# Interface variants of a minibinder against a YubB ferredoxin-like protein

The starting design was a 74-residue minibinder that lay with its first helix and a C-terminal strand against the target, a YubB ferredoxin-like domain-containing protein from Chryseobacterium. All structures and effects on binding were computed rather than measured.

Target sequence: MANWCNNTLVFVGTPGAIEQITVLFNTIAQMGQQIDFEKLPDFLGGTEDHFFCYISYNHDGMVEYETRWTPNIQAVVRIAKHYNVDFTLGYQEISNCLYGMATYANGILKTICLDPMDFGRF

Starting design: NPPLPPDSPEAKALMKMQLLAADAAIDDYEKTHPFDPDNKKDMDAVVALAWKKLPPEVRAPSSLRLTITFEELN

On the binder's helix, Met15 and Leu19 covered a largely hydrophobic target surface that included Tyr99, Met101, Ile112 and Leu114, while Asp23 and Asp27 formed salt bridges with target Lys110. Binder Arg65, Thr67, Thr69 and Glu71 paired backbone to backbone with target Asp115, Cys113, Thr111 and Leu109, respectively. The binder's N-terminal loop rested near the target's C-terminus.

Each round altered the working design, meaning the best variant up to that point.

## Round 1: R65Y and E72I

Per the model, R65Y with E72I probably impaired recognition of the target severely. In the binder's loop, Arg65 had formed a salt bridge with target Asp118, whereas Glu72, on the binder's strand, had only grazed target Gly107. The variant could not be placed reliably. Tyrosine cannot replace arginine's charge, but the effects of the two changes were not separable, and the starting design was kept.

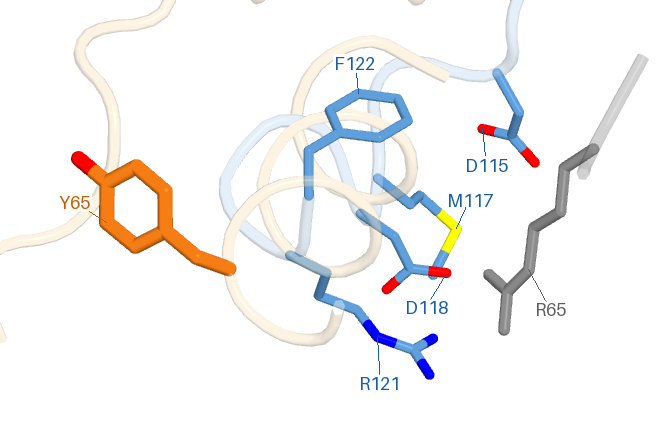
R65Y near target Asp115, Asp118 and Arg121, with the variant laid onto the earlier pose, the old side chain in gray, the new one in orange and target residues in blue. Dashes in these pictures mark polar contacts in a single prediction; a bond that most other predictions lack is treated as absent in the text.

## Round 2: K16D and S62V

K16D with S62V was predicted to boost affinity for the target. On the binder's first helix, Lys16 had made no stable contact, whereas Asp16 lay against target Tyr99 and hydrogen-bonded to it. Binder loop residue 62 stayed peripheral, near target Arg121. A carboxylate is a good partner for a tyrosine hydroxyl, which offers one explanation, although neither change was tested alone. Both entered the working design.

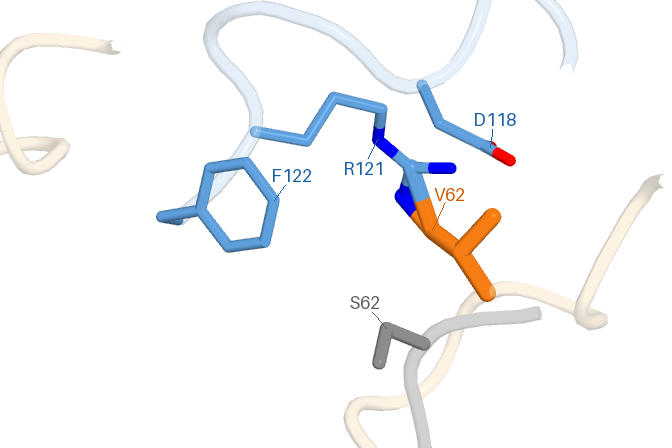
S62V beside target Asp118, Arg121 and Phe122.

## Round 3: Q18W

For the Q18W variant, the computed strength of binding shrank. Gln18, on the binder's first helix, had lightly touched target Leu114 and Phe122, and tryptophan brushed only Leu114. Binder Lys12 and Asp16 lost their hydrogen bonds to target Tyr99, while binder Pro6 left target Ile94 for Cys97 and Tyr99. The bulky ring may have displaced its surroundings without adding useful packing. It was not retained.

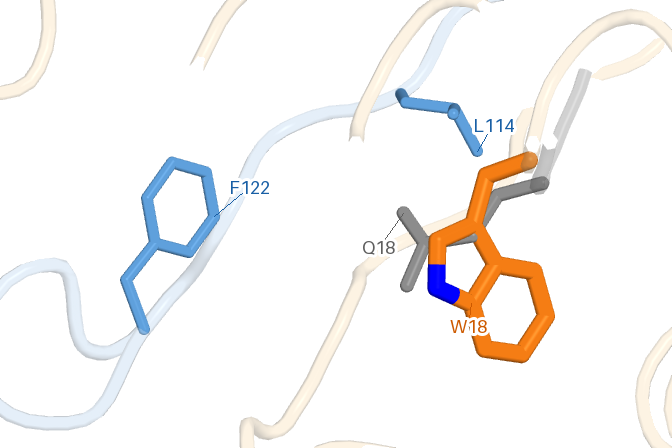
Q18W beside target Leu114 and Phe122.

## Round 4: P6Q and L66D

The model classed P6Q with L66D as strongly affinity-reducing. Pro6, in the binder's N-terminal loop, had rested on target Ile94, and binder strand residue Leu66 had loosely bordered target residues Ile112 to Asp115. No dependable binding mode emerged. Polar groups may have been costly beside these mostly nonpolar surfaces, though either change could have been responsible. Both were dropped.

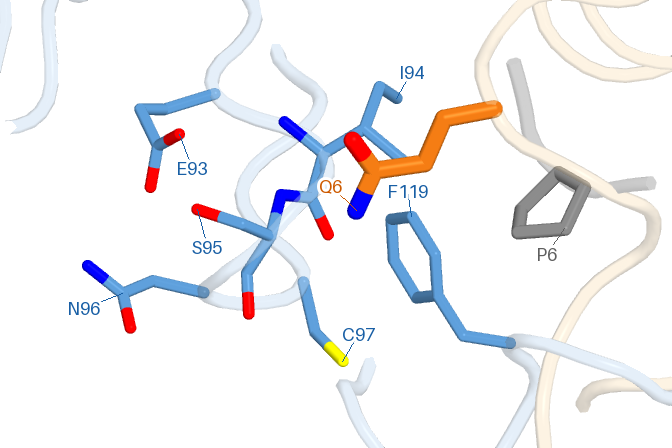
P6Q, with the variant superposed on the earlier pose, near target Ile94, Cys97 and Phe119.

## Round 5: L19A

After L19A, the binder was expected to bind far more loosely. Leu19 had reached from the binder's first helix to target Tyr99, Gly100, Met101, Ile112 and Leu114, and with alanine the model found no well-defined complex. A methyl group presumably could not fill this hydrophobic site, which points to Leu19 as a central anchor. Leucine was kept.

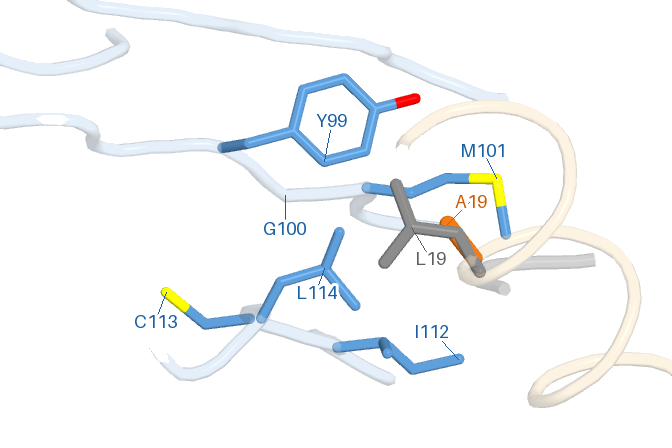
L19A among target Tyr99, Gly100, Met101, Ile112 and Leu114.

## Round 6: D7V

Per the model, D7V probably impaired recognition of the target. This binder loop position contacted target Ile94 as either aspartate or valine. Nearby, however, binder Leu4 and Pro6 lost their packing against target Phe122 and Ile94, and binder Lys12 lost its backbone hydrogen bond to target Tyr99. The branched valine may have altered the loop's shape, and it was not carried forward.

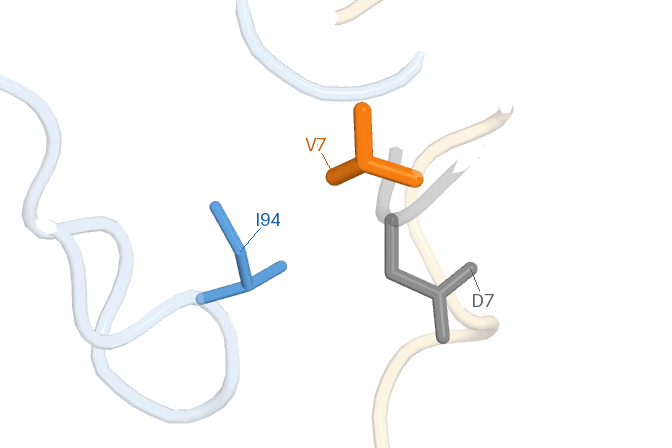
D7V beside target Ile94.

## Round 7: L66A and L73N

L66A with L73N probably lowered affinity, according to the model. Near the binder's C-terminus, Leu73 had nestled against target Val77, Tyr104 and Leu109, whereas asparagine merely skimmed target Gly107. Binder Ala66 packed against target Ile112, and some contacts appeared elsewhere, but binder Arg65 and Thr67 lost their backbone pairing. Removing a leucine from each end may have loosened the strand. Neither change was kept.

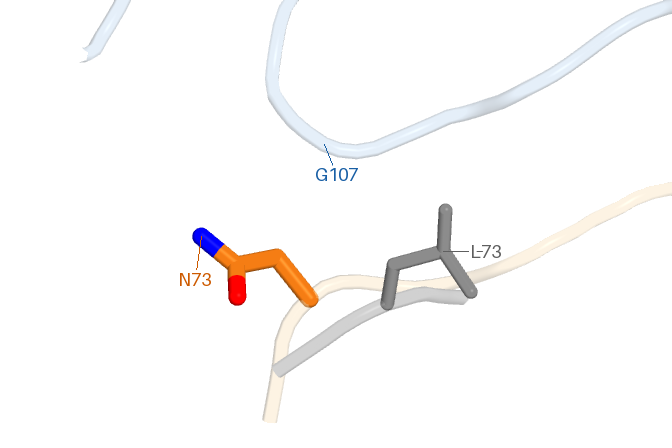
L73N near target Gly107, with the old binder laid onto the new pose.

## Round 8: I26Y

With I26Y, the predicted strength of binding fell. Ile26, on the binder's first helix, had contacted both Lys110 and Ile112 of the target. Tyrosine kept only the Lys110 contact, and binder Leu19 parted from target Met101. The long aromatic side chain probably fitted less well than the compact aliphatic one, so Ile26 remained.

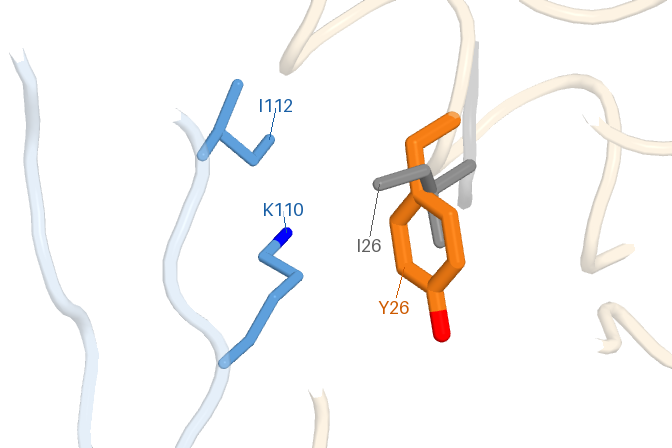
I26Y beside target Lys110 and Ile112.

## Round 9: M15Y and T69H

The computed classification of M15Y with T69H was strongly affinity-reducing. On the binder's helix, Tyr15 preserved methionine's contacts with target Tyr99, Leu114 and Phe119 but not Phe122, which also lost contact with binder Leu4. On the binder's strand, His69 gave up threonine's hydrogen bonds to target Thr111, including the backbone pairing. Both halves of the interface were thus disturbed, and the loss could not be assigned to one change. The pair was discarded.

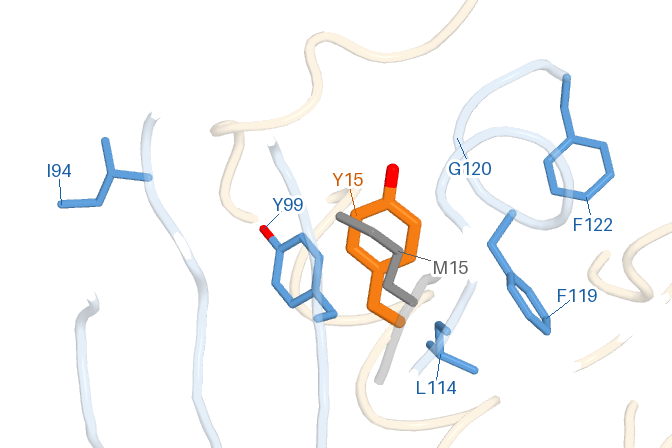
M15Y among target Tyr99, Leu114, Phe119 and Phe122.

## Round 10: L19F and L73A

After L19F and L73A, the modelled binder likely bound much more loosely. Binder Leu19 had occupied the site around target Met101 and Ile112, and binder Leu73 the patch around target Tyr104. The variant had no reliable placement. Phenylalanine may have crowded the first site, alanine may have underfilled the second, or both. The two leucines stayed.

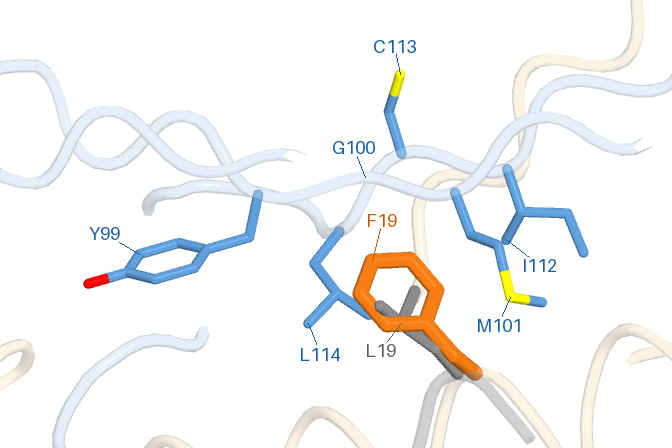
L19F among target Tyr99, Met101, Ile112 and Leu114.

## Round 11: S63Y

Per the model, S63Y probably weakened recognition of the target. At this binder loop position, serine and tyrosine alike made only glancing contact with target Asp118. The contacts did not explain the result, and the working design was unchanged.

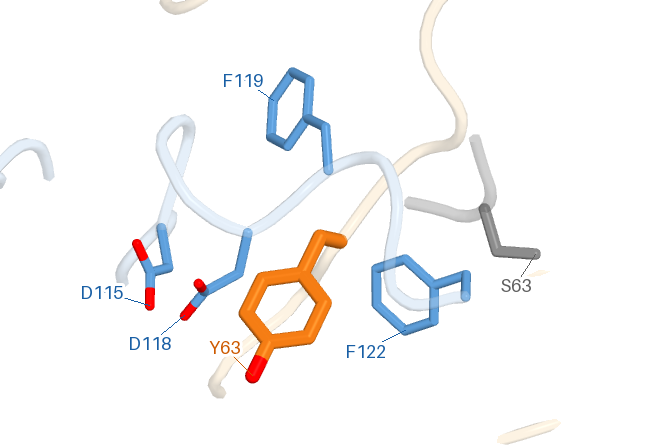
S63Y near target Asp115, Asp118 and Phe122, with the old binder superposed on the new pose.

## Round 12: P61R

P61R was predicted to boost affinity for the target greatly. Pro61, in the binder's third helix, had made no persistent contact, and arginine only brushed target Arg121 and Phe122. The new interactions lay elsewhere: binder Lys12 and Ser63 hydrogen-bonded to target Gln92 and Asp118, respectively, and binder Leu66 settled against target Ile112. Replacing the rigid proline may have let the adjoining loop and strand seat more closely. P61R joined the working design.

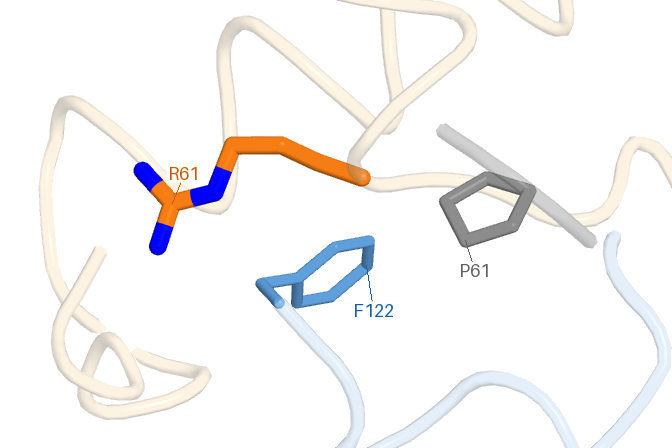
P61R near target Phe122, with the old binder laid onto the new pose.

## Round 13: T67I

For the T67I variant, the predicted strength of binding persisted at about the same level. Isoleucine kept the binder strand's backbone bond to target Cys113 and added packing against target Asp115. Binder Arg65 exchanged its packing against that aspartate for a salt bridge, and binder Phe70 left target Ile108. Position 67 seemed to contribute mainly through its backbone, which both β-branched residues suit. The working design kept threonine.

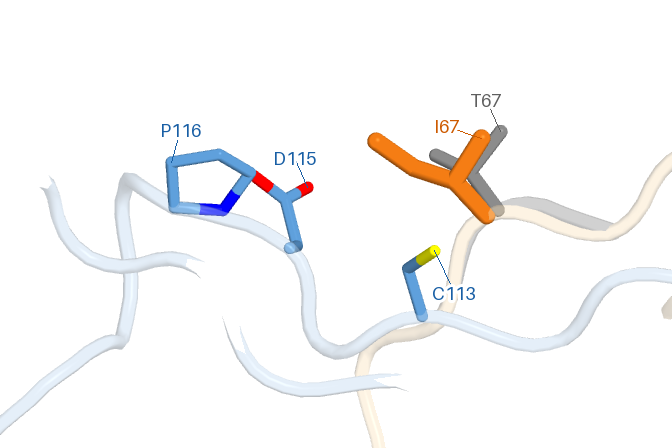
T67I beside target Cys113, Asp115 and Pro116.

## Round 14: L4D and I26K

With L4D and I26K, modelled target engagement was greatly reduced relative to the working design. Binder loop residue Leu4 had held target Phe122 through packing and a backbone hydrogen bond, and binder Ile26 had lain against target Lys110 and Ile112. No convincing complex was obtained. Each change put a charge at a nonpolar contact, and the new lysine may also have been repelled by target Lys110. Neither was retained.

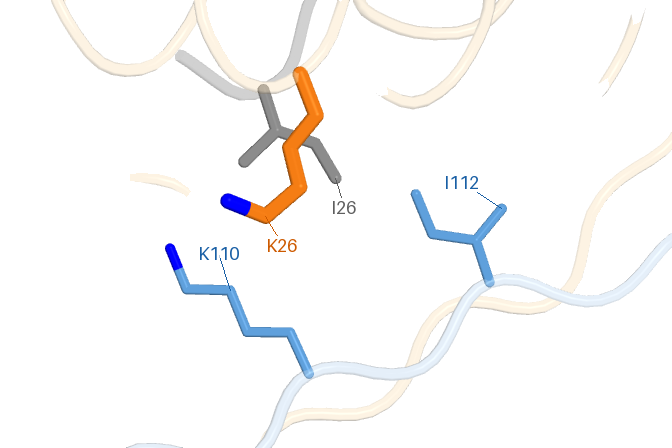
I26K beside target Lys110 and Ile112.

## Round 15: D23L and N74E

Per the model, D23L with N74E probably impaired recognition of the target. On the binder's helix, Leu23 still touched target Ile112 but lacked aspartate's contacts with Met101 and Lys110. Binder Glu30 replaced Asp27 as a partner for that lysine, and the binder's terminal residue kept its backbone bond to target Lys81. Binder Leu66 lost its packing against target Ile112, and binder Thr69 a hydrogen bond to target Thr111. Poorer seating of the strand may have contributed, through either change. Both were dropped.

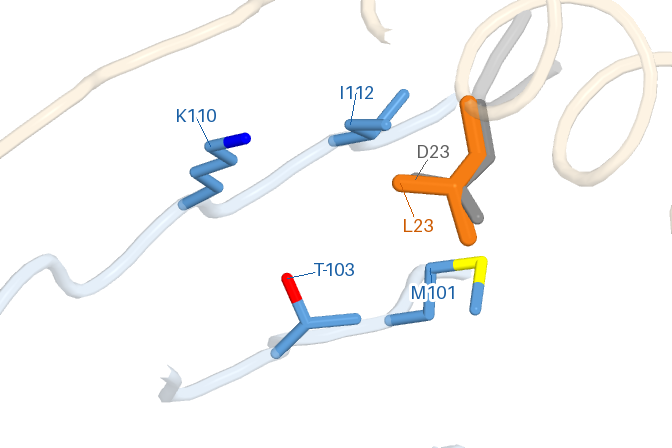
D23L among target Met101, Thr103, Lys110 and Ile112.

## Round 16: E71W and L73E

E71W with L73E was predicted to lower affinity. On the binder's strand, Trp71 kept the backbone bond to target Leu109 and added packing against it. Binder Glu73 formed a salt bridge with target Lys81, abandoning leucine's hydrophobic patch and its backbone bond to target Gly107. Binder Lys12, Thr69 and Phe70 also lost contacts. The new interactions apparently did not make up for the old, and the working design stood.

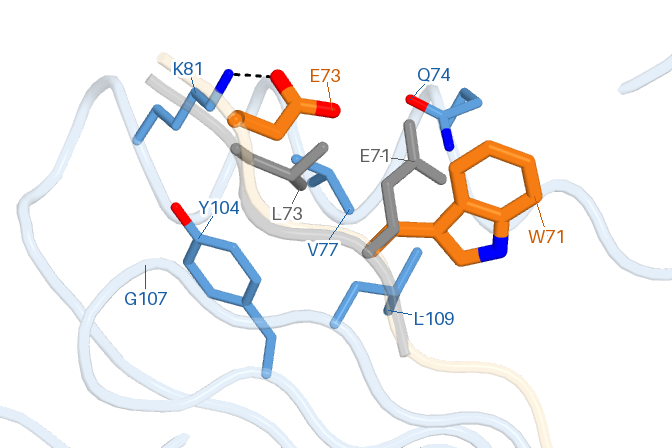
L73E and E71W near target Val77, Lys81, Tyr104 and Leu109.

## Round 17: D23A

The model classed D23A as roughly affinity-neutral. Alanine on the binder's helix kept contact with target Met101 but not with Ile112 or Lys110. As in round 15, binder Glu30 took over from Asp27 in pairing with target Lys110, and binder Thr69 lost a hydrogen bond. The Asp23 salt bridge therefore appeared replaceable, suggesting that the earlier decline came from leucine's bulk or from N74E. Aspartate was kept.

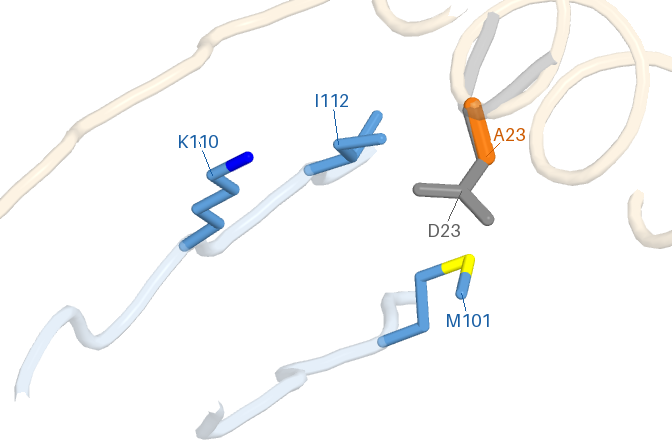
D23A beside target Met101, Lys110 and Ile112.

## Round 18: A22F and R65F

After A22F and R65F, the binder was expected to bind far more loosely. Ala22, on the binder's helix, had sat against target Ile112, and binder Arg65 had packed against and backbone-bonded to target Asp115. The model could not position the variant with confidence. A phenyl ring may not have fitted in alanine's place, but an aromatic residue at position 65 had also accompanied the large loss in round 1. Neither change was adopted.

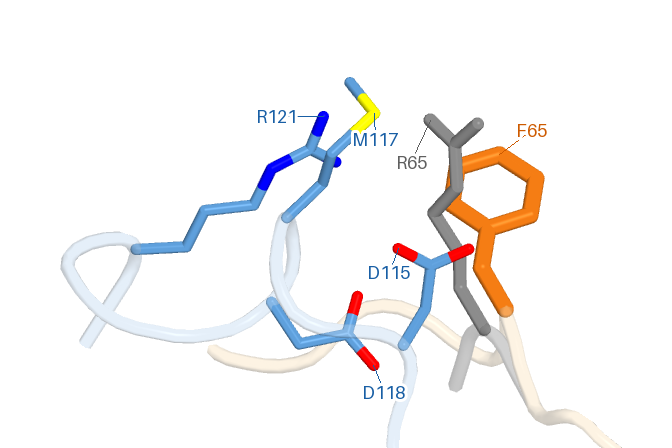
R65F near target Asp115, Met117, Asp118 and Arg121.

## Round 19: D16F and A22N

With D16F and A22N, predicted target engagement fell far below that of the working design. These binder helix positions had supplied a hydrogen bond to target Tyr99 and packing against target Ile112, respectively, and the variant had no dependable binding mode. Phenylalanine's side chain cannot replace that bond, and asparagine is larger and more polar than alanine, so either could have contributed. Both were discarded.

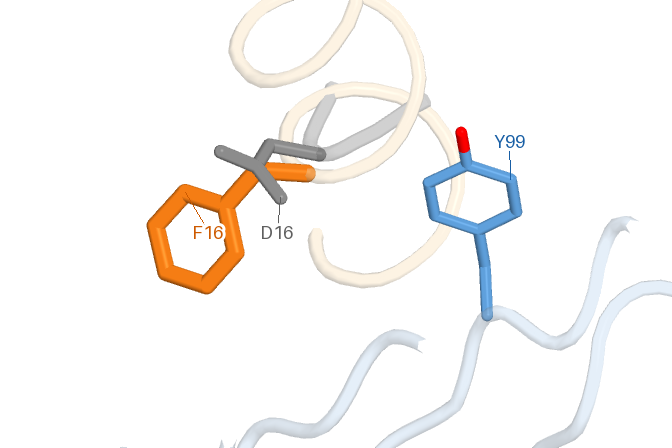
D16F beside target Tyr99.

## Final design and target preferences

The best design overall was that of round 12, which carried K16D, P61R and S62V. Its predicted binding was far better than that of the starting design, and its interface was modelled with confidence.

Final design: NPPLPPDSPEAKALMDMQLLAADAAIDDYEKTHPFDPDNKKDMDAVVALAWKKLPPEVRARVSLRLTITFEELN

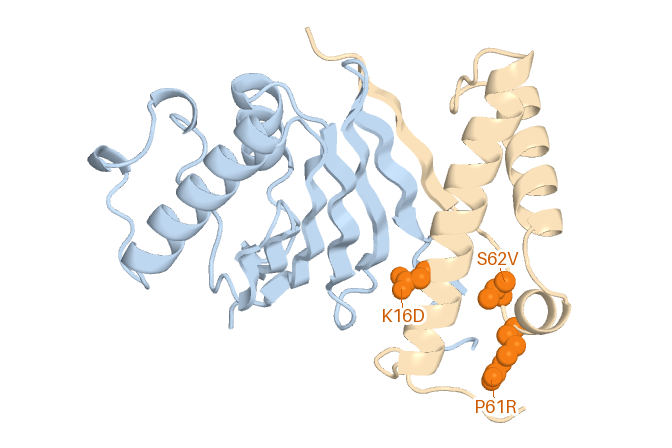
The final complex, with the target in pale blue, the binder in pale orange and side chains that differ from the start as orange spheres.

The predictions favored a binder helix with closely fitted nonpolar side chains over target Tyr99, Met101, Ile112 and Leu114. Single changes supported leucine at binder position 19 and isoleucine at 26. Support for binder Met15, a small residue at 22, a hydrogen-bonding aspartate at 16, and Leu4 against target Phe122 came only from paired changes. Target Lys110 kept an acidic partner when binder Asp23 was replaced, and alanine was tolerated at that position.

They also favored a binder strand paired along target Leu109 to Asp115, with threonine at binder position 69 and leucines at 66 and 73, again on paired evidence. Binder position 67 accepted threonine or isoleucine, and arginine was much preferred to proline at 61 despite little direct contact. The predictions argued against shrinking binder Leu19, placing valine at 7, or adding large aromatic residues at 18, 26 or 63. Less certainly, they disfavored aromatic residues at 65 and polar or charged replacements at the hydrophobic contacts.